User: The target is an archaeal large ribosomal subunit protein uL30-like ferredoxin-like fold domain-containing protein.

Target sequence: MILIIRISGMVDVPEKIENALFRLRLRRKYSAVLIEDSPFNEKLLKKIRNYISYGRVSEKMIEKLVTARGEGINSKKIDVKKVLESLGKKKAEELGIKPFFRLHPPRGGIESKKHVGVGKGVLGHNKKIDELLGRML

Starting nanobody, numbered sequentially along the chain: QLQLVESGGGLVQAGGSMRLSCAASGFPLDPPMGWHRQAPGKQRELVAKIVGTLIGLDDSVKGRFTISRDNTKNTVYLQMNSLKVEDTAVYYCAAIDVSGDLIKTYWGQGTQVTVSS

Predicted starting complex, target first:
Amino acid sequence: MILIIRISGMVDVPEKIENALFRLRLRRKYSAVLIEDSPFNEKLLKKIRNYISYGRVSEKMIEKLVTARGEGINSKKIDVKKVLESLGKKKAEELGIKPFFRLHPPRGGIESKKHVGVGKGVLGHNKKIDELLGRML
Amino acid sequence: QLQLVESGGGLVQAGGSMRLSCAASGFPLDPPMGWHRQAPGKQRELVAKIVGTLIGLDDSVKGRFTISRDNTKNTVYLQMNSLKVEDTAVYYCAAIDVSGDLIKTYWGQGTQVTVSS
Repeated sequence: MILIIRISGMVDVPEKIENALFRLRLRRKYSAVLIEDSPFNEKLLKKIRNYISYGRVSEKMIEKLVTARGEGINSKKIDVKKVLESLGKKKAEELGIKPFFRLHPPRGGIESKKHVGVGKGVLGHNKKIDELLGRML
Repeated sequence: QLQLVESGGGLVQAGGSMRLSCAASGFPLDPPMGWHRQAPGKQRELVAKIVGTLIGLDDSVKGRFTISRDNTKNTVYLQMNSLKVEDTAVYYCAAIDVSGDLIKTYWGQGTQVTVSS
């Protein structure tokens, strides 16, 4: 699975990019989604790489993500074990959860305009996505 | 029920044109969509994609192929011009369902495009 984290806010985002982020359910700064690891999705992510951090996320970190940030529809409690067992098999509506996550701003800070490998940059393909996610739970 | 239905394939002479269509049903919003192709003995490769108004084309088809969307019919089109024998393949529509706990890719059944010399 690939985790996608929206790093960009609303300011200075081209309309075409904002439309793409919107359709991926990445509608606010520090929102996140899980996406299937496929060639179609890899090519899609390249087009928006300047506005997101993304990478392969471990099962351990997926469990932490759902536990800490999984959100029920209409503020209802979620069954984390049921969600994890049904991951990718049921629609979010059927599980009573939202299809996206709202993350905490990254503790320790980031440079939101810089790519991975440049200072505290996190944009683009991030092999350390588990580490970034851990700072945002 | 999520469904993708491709149409418009067939036989065409080199240098000719063809338009593929993909009708999407059951998707909650204008999903990210695209076209892939698979030639005999080769792997499936991305040809074109559309996400909202953002369009991407593979380098091998730039200047010859165009992707467009008609939201009144919930349909995505691939206009193929200046066709070459090497464009011969099964063309698959793909779309992303963003309504689940995991964002997933759905595939159409494919439509054959054959370019004769």

Advisor: All structures and binding outcomes here are computed predictions, with no measured affinities behind them.

User: With the starting nanobody as the reference, what do D30Y and K104N do?

Advisor: Predicted binding is reduced. In the reference, D30 in CDR1 forms a salt bridge with target R23, and K104 in CDR3 hydrogen-bonds to the backbone of target G88. Tyrosine lacks the charge and asparagine has less reach, so either could matter, but the variant has no reliable pose to inspect.

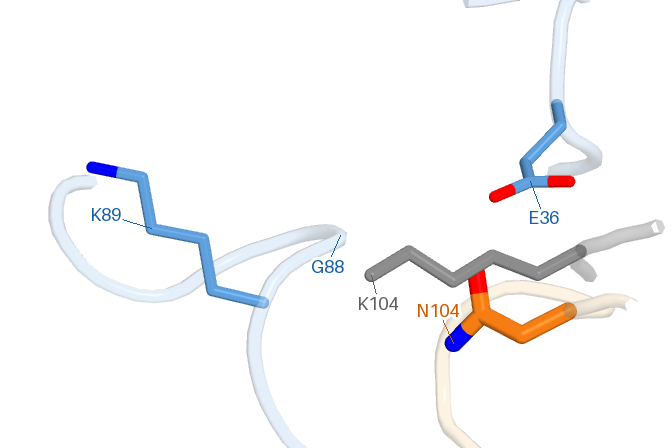
K104N is shown near target E36, G88 and K89, with the old side chain gray, the new one orange and target residues blue. Throughout, dashed lines are the polar contacts of just the one model drawn; a bond that most other predictions lack is treated as absent in the text.

User: What about D30E with G100L?

Advisor: This pair also reduces predicted binding. Glutamate keeps the charge facing target R23, whereas leucine adds bulk where CDR3's G100 grazes target K91, A92 and P99. Crowding is plausible, though the variant cannot be placed with confidence.

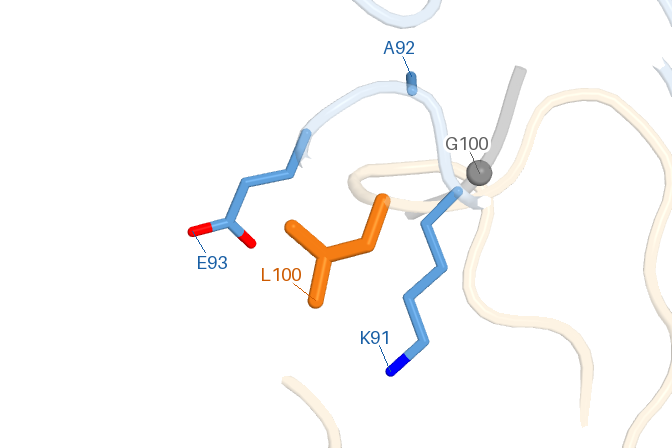
G100L is shown with target K91, A92 and E93.

User: And L54E with I103T?

Advisor: Predicted binding is reduced, and the pose is uncertain. In the reference, L54 in CDR2 rests against target K47, while I103 in CDR3 meets target V33 and I35 and pairs its backbone with L34 and E36. Both substitutions make a hydrophobic contact more polar, which may weaken packing.

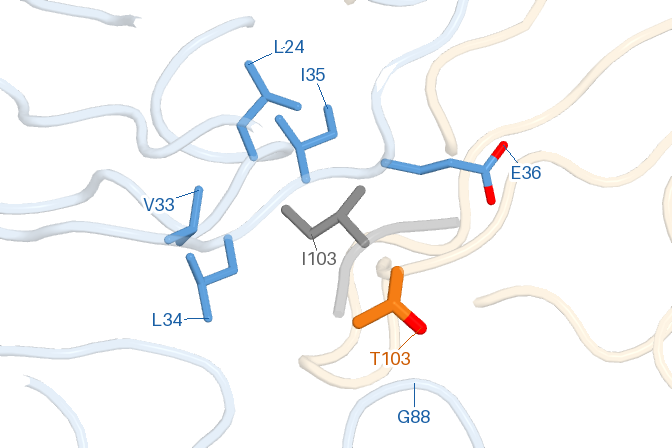
I103T is overlaid on the reference pose beside target L24, V33, L34, I35, E36 and G88.

User: How does D30E fare with G56I?

Advisor: Predicted binding is greatly improved, and this variant becomes the reference. E30 keeps the salt bridge to target R23. In CDR2, G56 hardly reached target K47, whereas I56 lies against K43, L44 and K47. Nearby, binder K49 and T53 gain hydrogen bonds to target F40 and N19, respectively, while binder L46 and K49 lose some packing. Isoleucine probably fills a gap along the target helix, although its effect is not isolated.

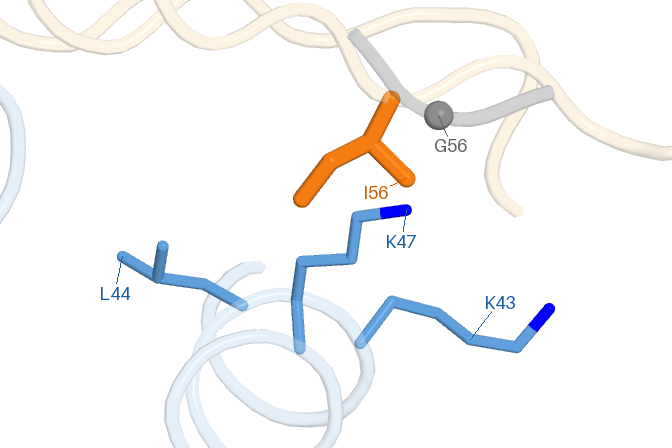
G56I is shown with target K43, L44 and K47.

User: What happens with D58L and I103G?

Advisor: They sharply reduce predicted binding. D58 in CDR2 had a salt bridge to target K43, which leucine only brushes. G103 retains the backbone bonds to target L34 and E36 but has no side chain to cover V33 and I35. Either loss could be responsible.

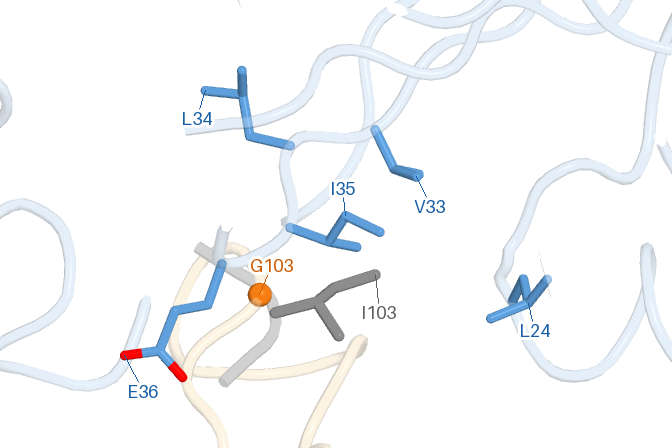
I103G is shown with target L24, V33, L34, I35 and E36.

User: What does M33Y do alone?

Advisor: Predicted binding is greatly reduced. M33 in CDR1 makes only glancing contact with target F40, and the variant has no dependable pose. The rigid ring may crowd the interface or disturb the loop, but the contacts do not settle this.

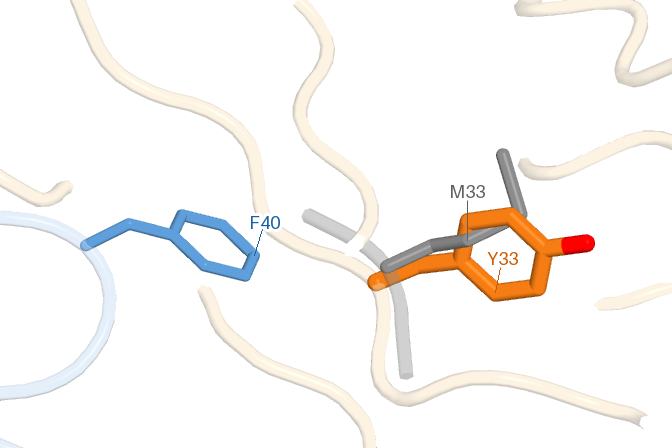
M33Y is overlaid on the reference pose near target F40.

User: And G52T with T53Q, both in CDR2?

Advisor: Predicted binding is essentially unchanged, so the reference stays. T52 settles against target N19 and R23, which glycine scarcely reached. Q53 hydrogen-bonds to target N19, as T53's backbone did, and also meets K16. Meanwhile, binder E30 and L54 lose packing against target R23 and K16, so gains and losses may cancel.

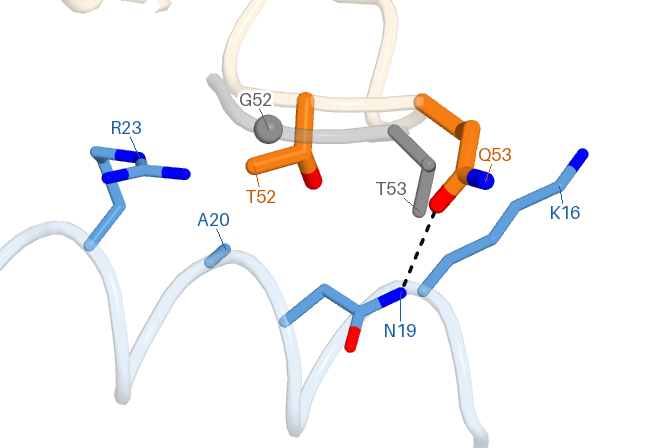
G52T and T53Q are shown with target K16, N19, A20 and R23.

User: How about G34Y with T105H?

Advisor: The result is strongly reduced predicted binding. In the reference, G34 in CDR1 lies just within reach of target F40, while T105 in CDR3 touches that ring and bonds through its backbone to target E36. Two larger side chains may overfill this area, though no reliable pose confirms it.

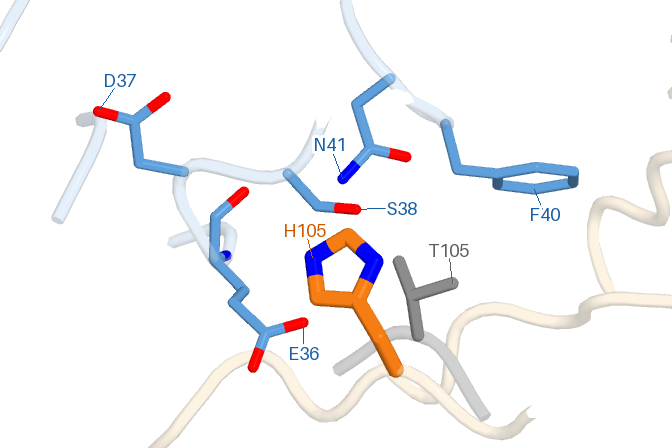
T105H is overlaid on the reference pose beside target E36, D37, S38, F40 and N41.

User: What follows from L54Y?

Advisor: Predicted binding is greatly reduced. The reference's L54 nestles among target K16, I17, A20 and K47. The variant's placement is uncertain, but this site between helices seems to suit leucine better than a larger, more polar side chain.

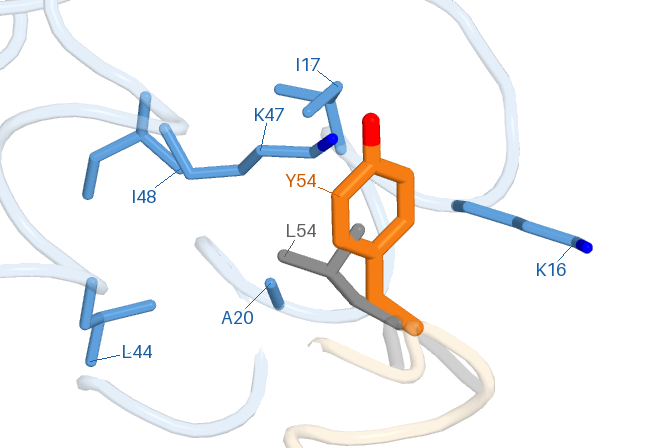
L54Y is overlaid on the reference pose among target K16, I17, A20, L44, K47 and I48.

User: What about M33A with L102F?

Advisor: Here too, predicted binding is much reduced. A33 grazes target F40 as methionine did. In CDR3, F102 keeps leucine's contacts with target M1, L34, I35 and G88 and adds E36. Binder S99 loses its backbone bond to target A92, but the contacts do not readily explain so large a drop.

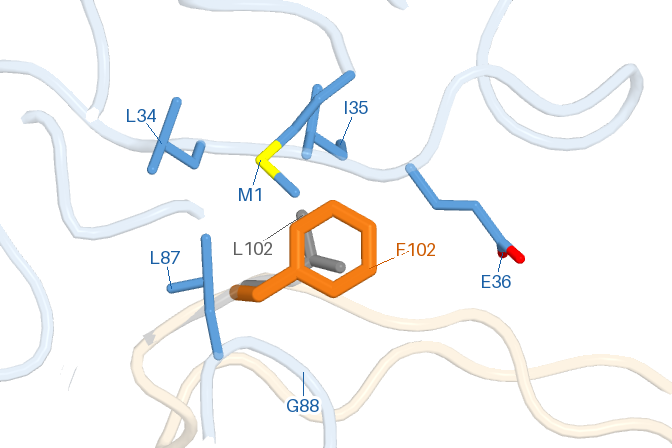
L102F is shown with target M1, L34, I35, E36, L87 and G88.

User: And D101V in CDR3?

Advisor: This substitution improves predicted binding and is carried into the reference. Aspartate touched target L87 and hydrogen-bonded to the backbone of G88. Valine gives up that bond and sits among target V83, L87, A92, I97 and F101. This nonpolar patch probably prefers a compact, uncharged side chain to a carboxylate, which is costly to take out of water.

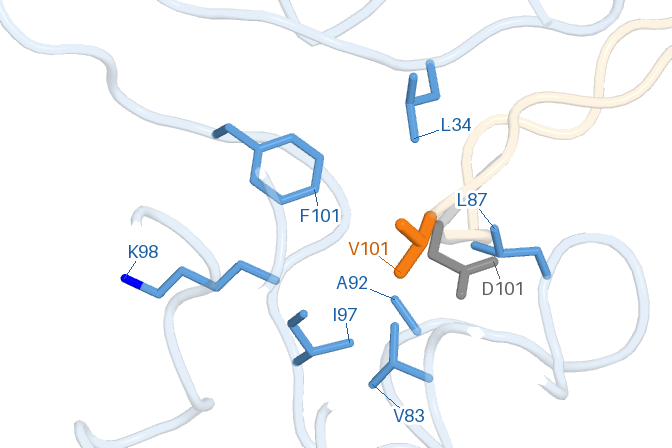
D101V is shown with target L34, V83, L87, A92, I97, K98 and F101.

User: What do E30D and S99G do together?

Advisor: They leave predicted binding about the same, and neither is kept. Either acid at binder position 30 forms the salt bridge with target R23. In CDR3, G99 loses serine's contact with target K91 but retains the backbone bond to A92, which needs no side chain.

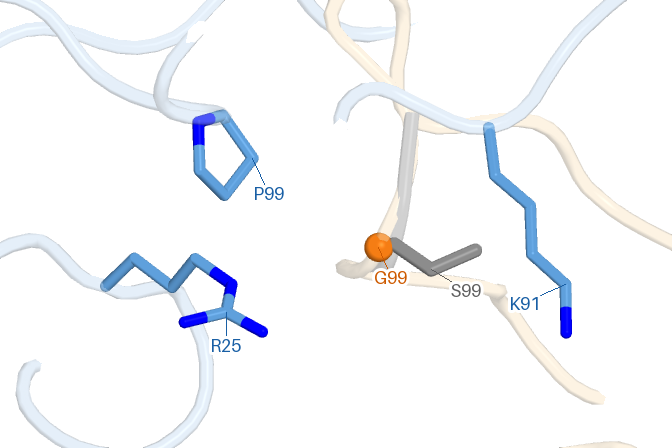
S99G is shown with target R25, K91 and P99.

User: How does V101L with I103P compare?

Advisor: Predicted binding is severely reduced. L101 keeps target L87 and F101 and gains P99, but loses V83, A92 and I97. P103 still touches target I35, yet loses V33 and the backbone bonds to L34 and E36. Proline lacks the amide hydrogen used in strand pairing, making it a likely cause, though leucine may contribute.

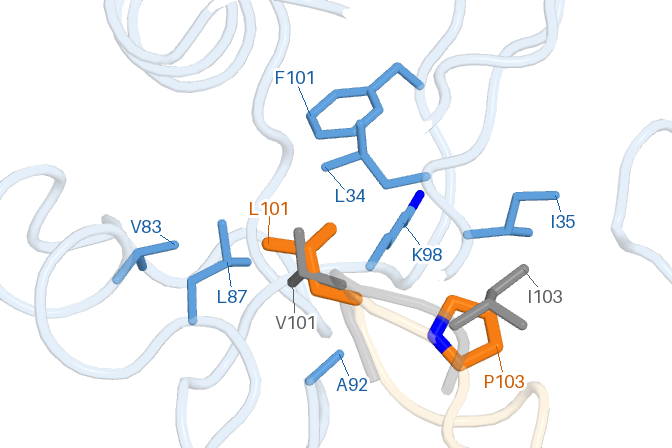
V101L and I103P are shown with target L34, I35, V83, L87, A92, K98 and F101.

User: What about I96L with S99G?

Advisor: Predicted binding is improved, making this the reference. In CDR3, I96 leaned on target F40, whereas L96 only skims L24, I35, N41 and L44. G99 again drops target K91 and keeps the bond to A92. Binder R44 now meets target F40, while binder K49 and A94 stop packing against it. Since S99G brought no gain alongside E30D, I96L may matter more, but the contacts offer no clear explanation.

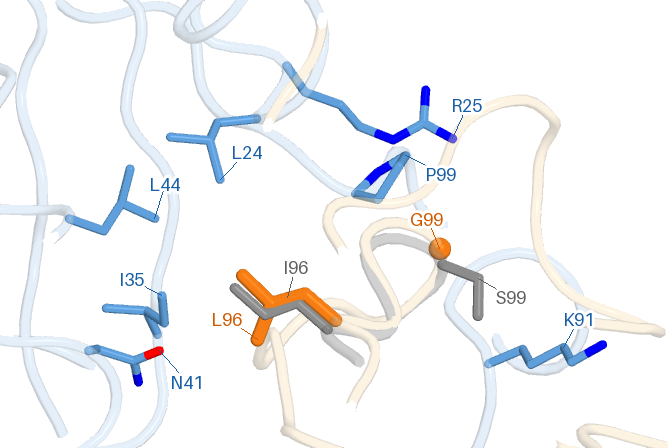
I96L and S99G are shown with target L24, R25, I35, N41, L44, K91 and P99.

User: And G99I with V101T?

Advisor: Predicted binding is roughly unchanged, so the reference stands. I99 adds contact with target K91 and keeps the backbone bond to A92. T101 retains target L87 and A92, loses V83 and F101, and hydrogen-bonds to the backbones of G88 and K90. Threonine resembles valine in shape, and these bonds may offset the lost packing.

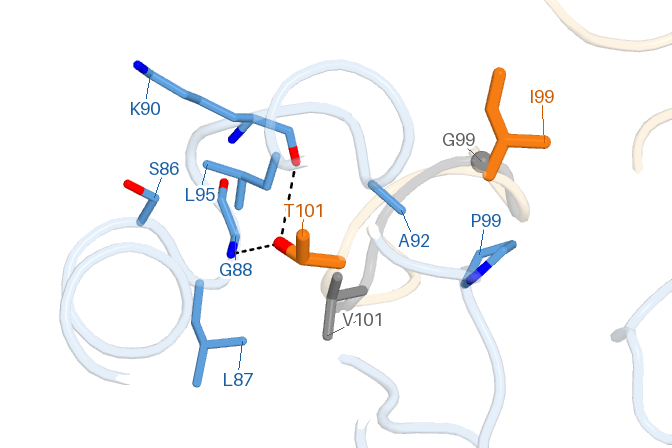
G99I and V101T are shown with target S86, L87, G88, K90, A92, L95 and P99.

User: Which design ranks highest, and what does this target want from a binder?

Advisor: The best design carries D30E, G56I, I96L, S99G and D101V, with a confidently modelled interface and greatly improved predicted binding over the start.

Its sequence is: QLQLVESGGGLVQAGGSMRLSCAASGFPLEPPMGWHRQAPGKQRELVAKIVGTLIILDDSVKGRFTISRDNTKNTVYLQMNSLKVEDTAVYYCAALDVGGVLIKTYWGQGTQVTVSS

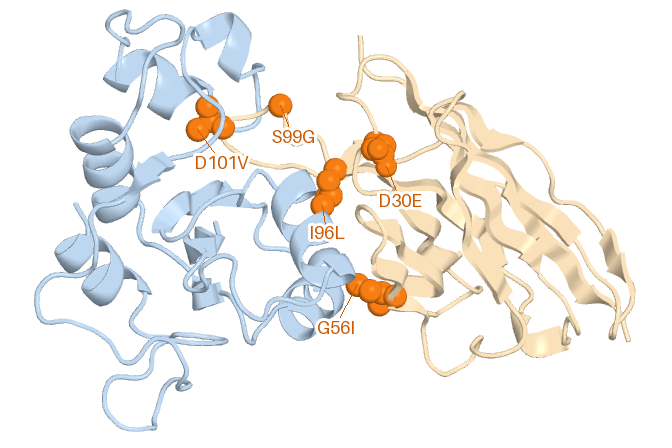
The final complex shows the target in pale blue, the binder in pale orange and side chains that differ from the start as orange spheres.

The predictions favor aliphatic CDR2 side chains against the target's helices: L54 among target K16, I17, A20 and K47, and I56 along K43, L44 and K47. Acidic residues flank them, with aspartate or glutamate at binder position 30 facing target R23, and binder D58 facing target K43.

In CDR3, they favor a compact, uncharged residue at 101 beside target L87 and A92, leucine at 102, and isoleucine at 103, which covers target V33 and I35 while pairing with that strand's backbone. Leucine at 96 does well alongside G99, and position 99 tolerates varied side chains, apparently because it bonds through its backbone.

The predictions disfavor tyrosine at binder positions 33 and 54. Less certainly, because these substitutions come in pairs, they argue against glycine, proline or threonine at 103, alanine at 33, extra bulk at 34, 100, 101, 102 or 105, and removing the negative charge at 30 or 58.